# A nanobody against a bacterial HicB antitoxin

The starting design is a nanobody that lays its CDR3 along an exposed strand of the target, a HicB family antitoxin from a type II toxin-antitoxin system, while CDR2 rests on a neighboring helix. All structures here are computed, and the effect of each replacement is deduced from the modelled interface, with nothing measured.

Target: MSMSLKENIQAIIHRGEQQGYVAECLDINVVTQGETLDDVVYNLQEAVALHLEDENLTEFGLIDHPSILIKFELKFDSVPFLK

Starting nanobody: QVQLVESGGGLVQAGDSLRLSCAASGRTSSINSVAWFRQAPGKEREFVAAITSKGGRTYYADSVRGRFTISKDNAKNTVNLRMNSLKSEDTAIYYCAASDRVIAGGEDLGGYYDYWGQGTQVTVSS

Predicted starting complex, target first:
Amino acid sequence: MSMSLKENIQAIIHRGEQQGYVAECLDINVVTQGETLDDVVYNLQEAVALHLEDENLTEFGLIDHPSILIKFELKFDSVPFLK
Amino acid sequence: QVQLVESGGGLVQAGDSLRLSCAASGRTSSINSVAWFRQAPGKEREFVAAITSKGGRTYYADSVRGRFTISKDNAKNTVNLRMNSLKSEDTAIYYCAASDRVIAGGEDLGGYYDYWGQGTQVTVSS
Repeated sequence: MSMSLKENIQAIIHRGEQQGYVAECLDINVVTQGETLDDVVYNLQEAVALHLEDENLTEFGLIDHPSILIKFELKFDSVPFLK
Repeated sequence: QVQLVESGGGLVQAGDSLRLSCAASGRTSSINSVAWFRQAPGKEREFVAAITSKGGRTYYADSVRGRFTISKDNAKNTVNLRMNSLKSEDTAIYYCAASDRVIAGGEDLGGYYDYWGQGTQVTVSS
């Protein structure tokens, strides 16, 4: 029985401890940060590309051109504009 | 298991340069990121610089950008920190840290480093 390859790399973005944002991948060993959401998304794409450079994606369980599926973690009581 | 040993610290005058080295031993093939942190007496440990093994991407704290350079010597299996234009504010114990993760950044990411050296003292007299 062969396992199906994943179409995406999953990542979670959450607030940093002091300021900004941290992005962590769930499927590959990548962590990055950014001051804004736009920054951390850009940095995540770069870090994923760096990690996967010249790799056989099948060995990571991934299709040839995976997407990055990003989940943003927002704490309800820490997002005052949503209250 | 990975072990890290820092060297190159010492007493220098403001404006001088120093070069710190971090030698890694053990299961070093899994190391994907190396960083320098520092801690002055009575202060929290702070990020200084980091480098990734793949791509050689570098990251610097604002306080050292333009003065410090992190680099990797694959032949010697060391990561170096060249510190130019040293200021008294640079006085601290400097720690080498490593991770098996690609850690693309620095300041809030210290918790993702698993291996730490014992530190080397840098003292900058005015």

Numbering runs sequentially along each chain, without an antibody scheme. In CDR3, Val102 and Ala104 pair backbone to backbone with the target strand at Asn29 and Val31. Further along the loop, Leu109 covers target Val22, Thr32 and Gln33, and Tyr112 hydrogen-bonds to target Glu24. From CDR2, Thr52, Lys54 and Arg57 surround Leu50 of the target helix, with Lys54 and Arg57 forming salt bridges to target Glu55 and Glu46, respectively.

Each mutant is compared with the parent, meaning the best design up to that point.

## A104F and E107R

Together, A104F and E107R are predicted to be advantageous. Where Ala104 offered only backbone bonds, Phe104 lies against target Thr32, Glu46, Ala47 and Leu50 and extends the strand pairing to Gln33. Arg107 keeps its backbone bond to target Gln33, adding contact with Gln19 and a salt bridge to Glu35. Either the extra burial or the charge reversal could be responsible. This mutant becomes the parent.

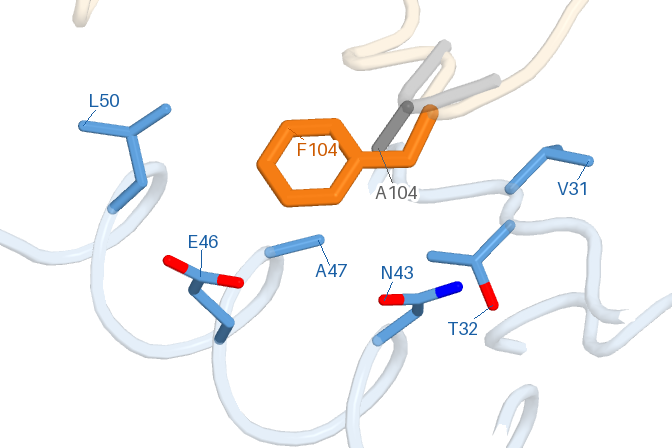
A104F beside target Val31, Thr32, Glu46, Ala47 and Leu50, with the old side chain gray, the new one orange and target residues blue. The close-ups each come from a single predicted structure, whose polar contacts are dashed; the description keeps to bonds found in a majority of the models.

## G55E and L109N

The mutant carrying G55E and L109N is predicted to bind worse. The binder's new Glu55 reaches target Leu50 and hydrogen-bonds to His51, but Asn109 gives up the leucine's hold on target Val22 and Gln33. Losing that nonpolar cover is a plausible cost, though the replacements are not separated.

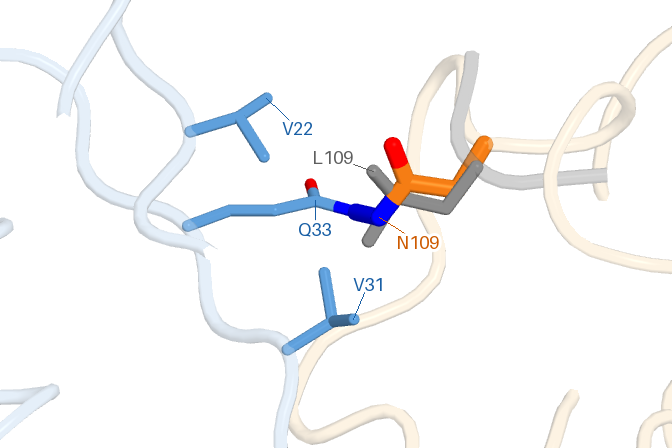
L109N with target Val22, Val31 and Gln33.

## K54Y

K54Y is predicted to be damaging. Lys54 donates hydrogen bonds to the target backbone at His51 and Glu53 and pairs with target Glu55. Tyrosine contacts Leu50 and His51 and hydrogen-bonds to the latter, but loses the salt bridge. The acidic end of this helix seems better served by a positive charge.

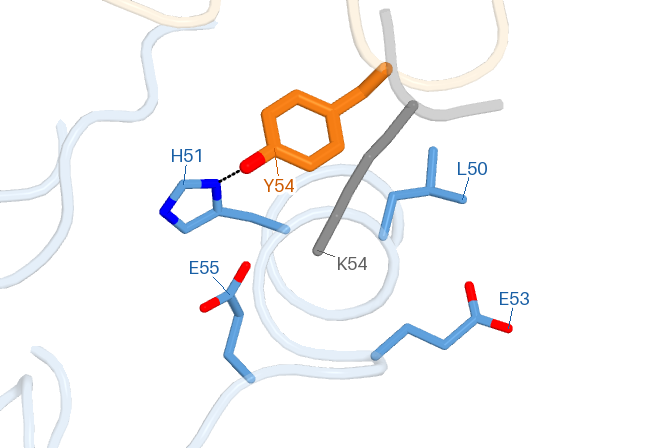
K54Y near target Leu50, His51, Glu53 and Glu55.

## G106Y

Predicted binding is much worse with G106Y. The backbone bond to target Gln33 survives, and the ring even adds contact there, so the contacts do not explain the drop. The loop may need glycine's small size or conformational freedom.

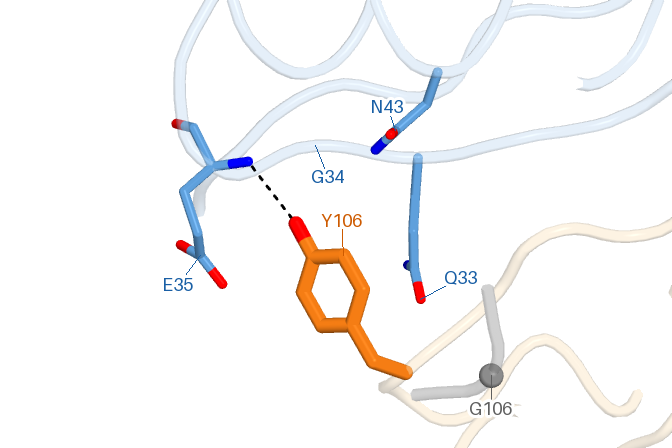
G106Y near target Gln33, Gly34, Glu35 and Asn43, with the old binder laid onto the new pose.

## D100E, G106R and R107Q

Combining D100E, G106R and R107Q is predicted to be damaging. Binder position 100 still only grazes target Asn29. The salt bridge to target Glu35 passes from position 107 to Arg106, but both positions lose their backbone bonds to Gln33, and Gln107 no longer reaches Gln19. Moving the charge apparently does not preserve the loop's fit.

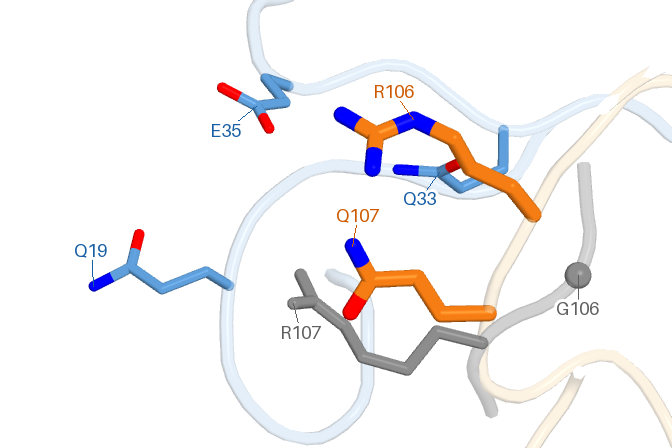
R107Q and G106R with target Gln19, Gln33 and Glu35.

## N32K, F104L and D108K

With N32K, F104L and D108K, the nanobody is predicted to bind far worse. Binder position 32 remains marginal, and Leu104 reproduces the phenylalanine's contacts. Lys108 removes a like-charge approach to target Glu17 yet hardly engages that loop, while binder residues 106 and 107 lose their backbone bonds to target Gln33. The trouble may lie in this stretch, but no single replacement can be blamed.

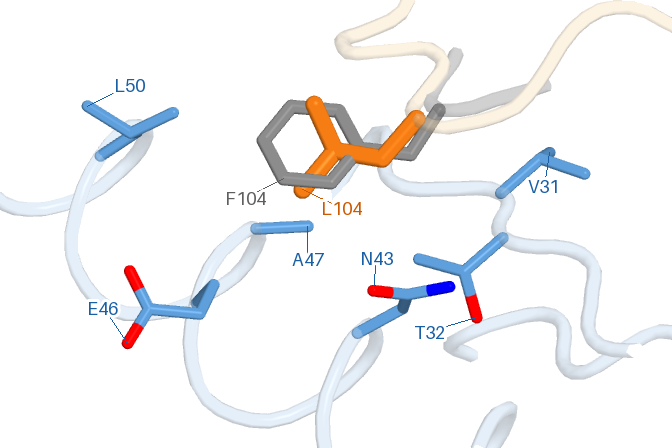
F104L among target Val31, Thr32, Glu46, Ala47 and Leu50.

## N32S and G55R

The pair N32S and G55R is predicted to weaken binding. Binder Ser32 has no lasting contact. Arg55 bonds to the target backbone at Leu50 and Glu53, but Lys54 loses its backbone partner at target His51, and Val102 also leaves that histidine. The new bonds may simply displace established ones.

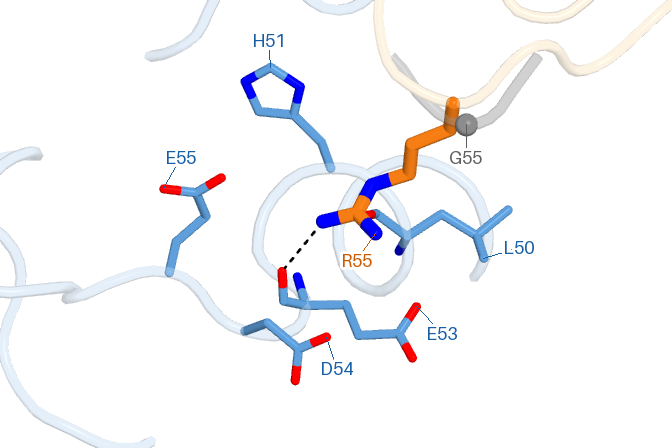
G55R near target Leu50, His51, Glu53 and Glu55, with the old binder laid onto the new pose.

## N32K, R101I and V102L

N32K, R101I and V102L yield a mutant predicted to bind better. Ile101 gives up the arginine's salt bridge to target Glu24 and spreads across Asn29, Val30 and Val31. Leu102 retains the strand pairing and the contact with target His51, while binder Lys32 stays off the interface. Nonpolar cover of the strand's valines is a likely explanation, although the credit cannot be divided. All three replacements pass into the new parent.

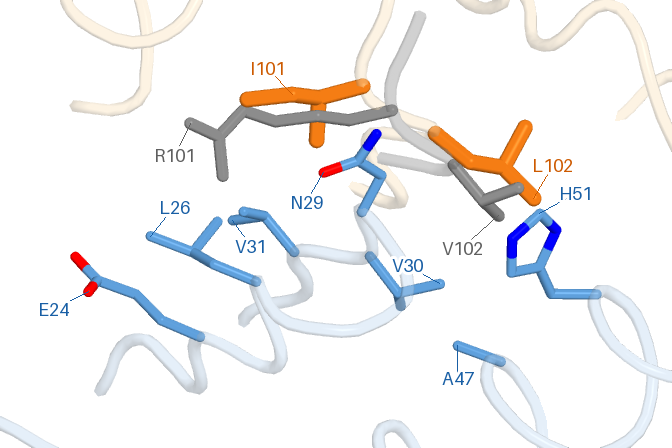
V102L and R101I with target Glu24, Asn29, Val30, Val31 and His51.

## F104Q

On its own, F104Q is predicted to be damaging. In this parent the ring touches target Val30, Thr32, Ala47 and Leu50, between strand and helix. Glutamine retains only Ala47 of these side-chain contacts and loses the backbone pairing with Gln33. It seems to offer too little in exchange.

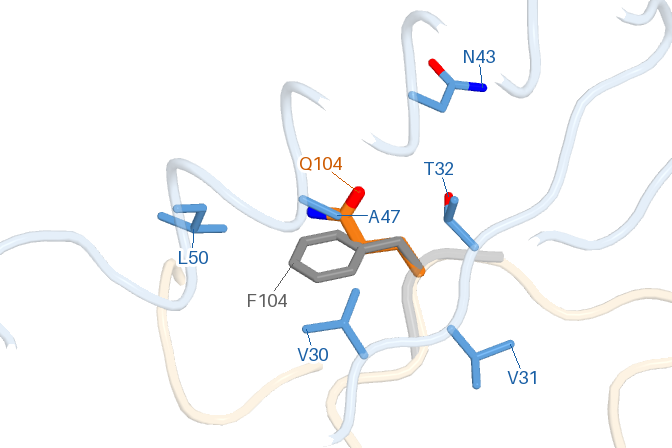
F104Q with target Val30, Val31, Thr32, Ala47 and Leu50.

## R107Y and D108F

Introducing R107Y with D108F gives worse predicted binding. Tyr107 loses the arginine's contacts with target Gln19 and Glu35 and its backbone bond to Gln33. Phe108 leaves target Glu17 and merely brushes Gln18 and Gln33, and Gly106 loses its backbone bond too. Neither ring settles against this polar surface.

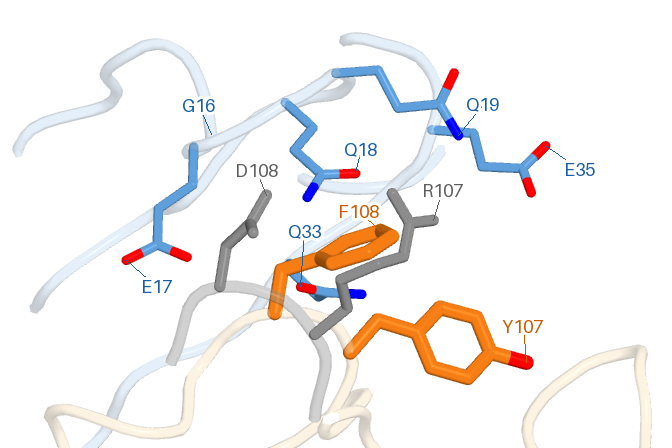
D108F and R107Y near target Glu17, Gln18, Gln19, Gln33 and Glu35.

## R107Y

R107Y alone is predicted to be tolerated, with essentially no change. Here tyrosine keeps the backbone bond to target Gln33, lies against Gln18 and Gln19, and hydrogen-bonds to Gln18. The Glu35 salt bridge therefore looks replaceable, and the previous loss points to D108F or to the combination. The parent keeps Arg107.

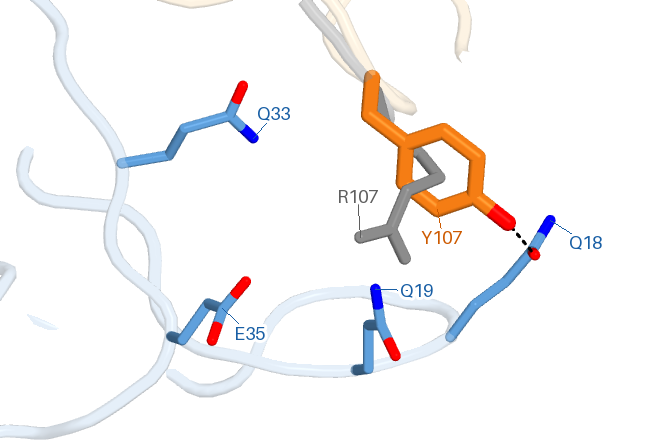
R107Y with target Gln18, Gln19, Gln33 and Glu35.

## F104D

F104D is also predicted to be tolerated, ranking about level with the parent. Aspartate loses target Val30, Leu50 and the Gln33 pairing, but stays against Thr32 and Ala47 and adds a hydrogen bond to Thr32. That bond, which glutamine lacks, may compensate. An aromatic ring is evidently not the only option, though Phe104 stays.

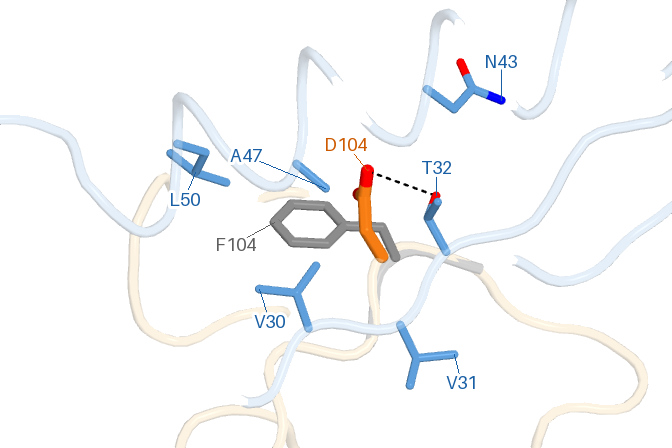
F104D with target Val30, Val31, Thr32, Ala47 and Leu50.

## F104L, G105P and D108R

The combination of F104L, G105P and D108R is predicted to be strongly damaging. Leu104 loses target Val30, Leu50 and the Gln33 pairing, while Pro105, like the glycine, scarcely meets Gln33. Arg108 finds target Gln19 and Glu35, but Arg107 loses Gln19 and Gly106 its bond to Gln33. Proline could be constraining the loop, although the other replacements may contribute.

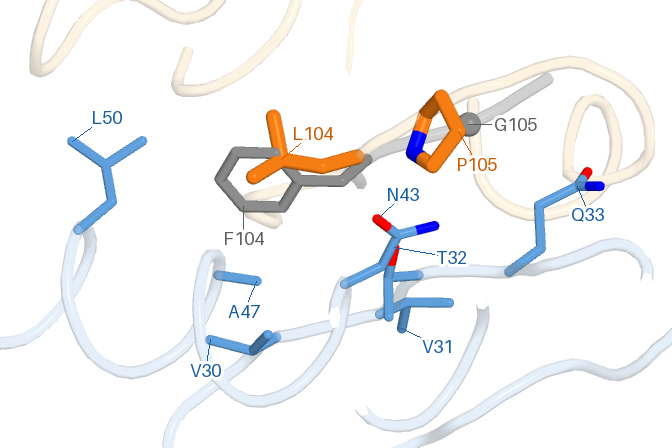
F104L and G105P near target Val31, Thr32, Gln33, Ala47 and Leu50.

## L102Y

The L102Y mutant is predicted to bind worse. Tyrosine preserves the strand pairing and the contact with target His51, and adds Val30. However, Ile101 loses that same valine, and Phe104 loses its pairing with target Gln33. The larger side chain may be nudging its neighbors out of place.

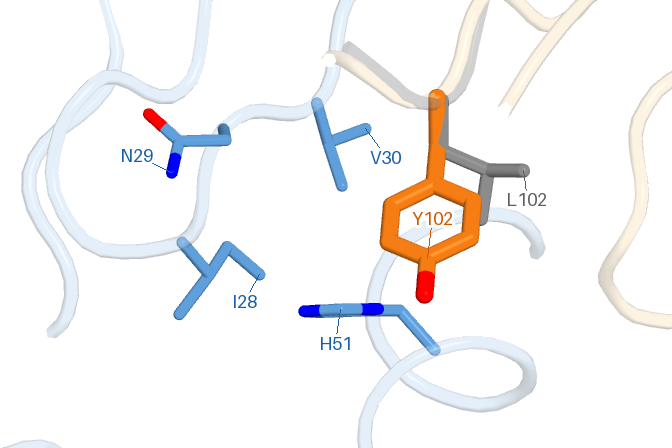
L102Y beside target Ile28, Asn29, Val30 and His51.

## I103K

I103K is predicted to be severely damaging, and the complex can no longer be modelled reliably. Ile103 makes only glancing contact with target Val31, so direct contacts do not account for this. It sits between the strand-pairing residues 102 and 104, where a β-branched hydrophobe may help hold the loop's shape.

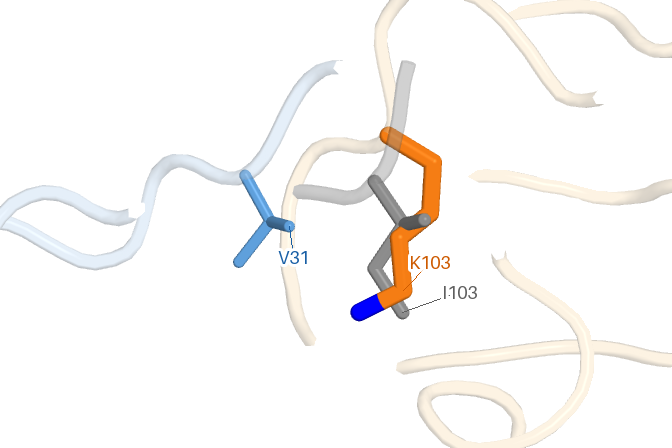
I103K next to target Val31.

## D100L

For D100L, the prediction is better binding. Asp100 only skims target Asn29, and leucine makes no persistent contact, so the effect is presumably indirect. Lys54 shifts from target His51 toward Leu50, and Phe104 gains Glu46 while losing Val30 and a backbone bond to Thr32. Removing a negative charge near an acidic target, or reshaping the loop's base, could explain the gain. This mutant is the new parent.

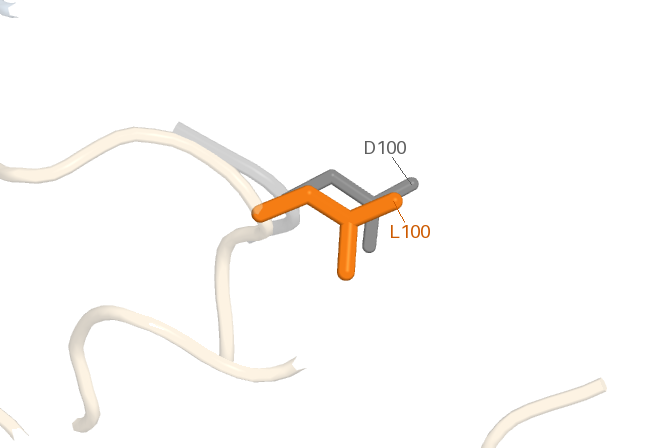
D100L, with no target residue close enough to be drawn.

## R57N, I101V and L102M

Making R57N, I101V and L102M together is predicted to be damaging. Val101 and Met102 keep their predecessors' contacts, whereas Asn57 forfeits the salt bridge to target Glu46. Phe104 also loses Glu46 and its Gln33 pairing. The missing charge is the most visible suspect, but it is not tested alone.

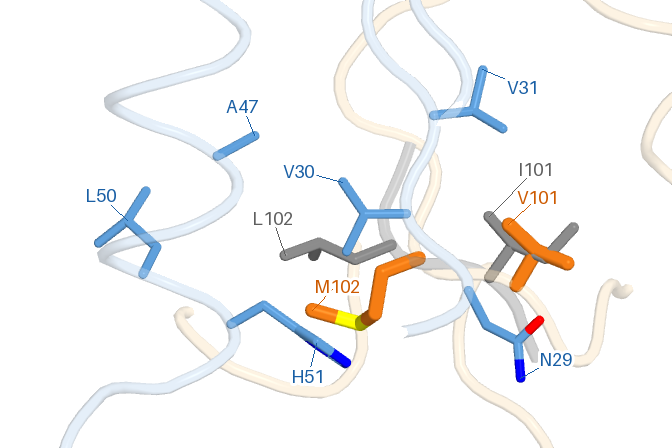
L102M and I101V with target Asn29, Val30, Val31 and His51.

## K54W, F104T and L109N

Predicted binding falls sharply with K54W, F104T and L109N, and no trustworthy pose emerges. The replaced side chains held target Glu55, the gap between Thr32 and Leu50, and Val22, respectively. Disturbing all these sites at once probably leaves too little support, but the new contacts cannot be interpreted.

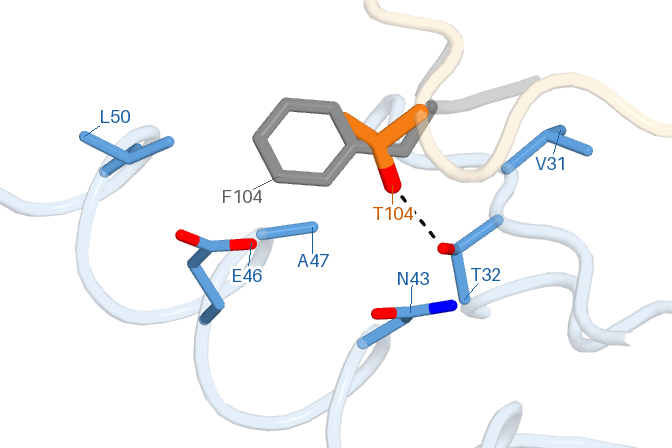
F104T with target Val31, Thr32, Glu46, Ala47 and Leu50.

## S33T

S33T, in the binder's CDR1, is predicted to be tolerated, with no clear gain or loss. Neither serine nor threonine engages the target consistently, which fits the neutral result. The parent is retained.

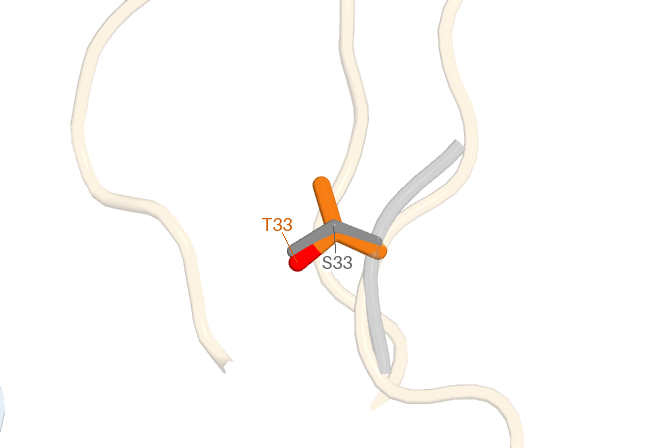
S33T, with no target residue near enough to be drawn.

## The final design

The best design carries N32K, D100L, R101I, V102L, A104F and E107R. It is predicted to bind far better than the starting nanobody, and its interface is modelled with confidence.

Final nanobody: QVQLVESGGGLVQAGDSLRLSCAASGRTSSIKSVAWFRQAPGKEREFVAAITSKGGRTYYADSVRGRFTISKDNAKNTVNLRMNSLKSEDTAIYYCAASLILIFGGRDLGGYYDYWGQGTQVTVSS

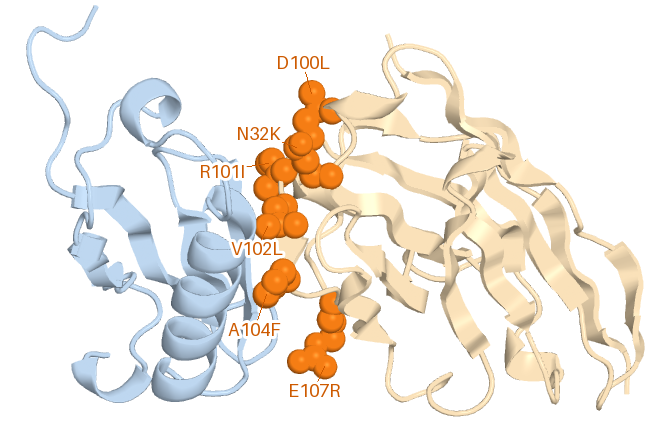
The final complex, with the target pale blue, the binder pale orange and side chains that differ from the start as orange spheres.

## What this target wants from a binder

The predictions favor a CDR3 that pairs with the target strand from Asn29 to Gln33 through binder positions 102 and 104, and covers it with nonpolar side chains. Ile101 and Leu102 suit this role, while tyrosine at 102 fares worse. Phe104 spans the gap between strand and helix, although aspartate does about as well and glutamine does not. Leu109 and Tyr112 cover the adjacent surface around target Val22 and Glu24.

On the helix side, the favored arrangement is basic, with Lys54 facing target Glu55 and Arg57 facing Glu46, the evidence being firmer for the lysine. Position 107 accepts arginine or tyrosine, both of which reach target Gln19 and keep the backbone bond to Gln33.

Residues with little side-chain contact matter too. The predictions prefer leucine to aspartate at binder position 100, and argue against lysine at 103 or a bulky side chain at 106. Every mutant altering Gly55, Asp108 or Leu109 fares worse, though always alongside other replacements. Above all, the models discourage adding contacts at the expense of the backbone bonds that hold CDR3 along the strand.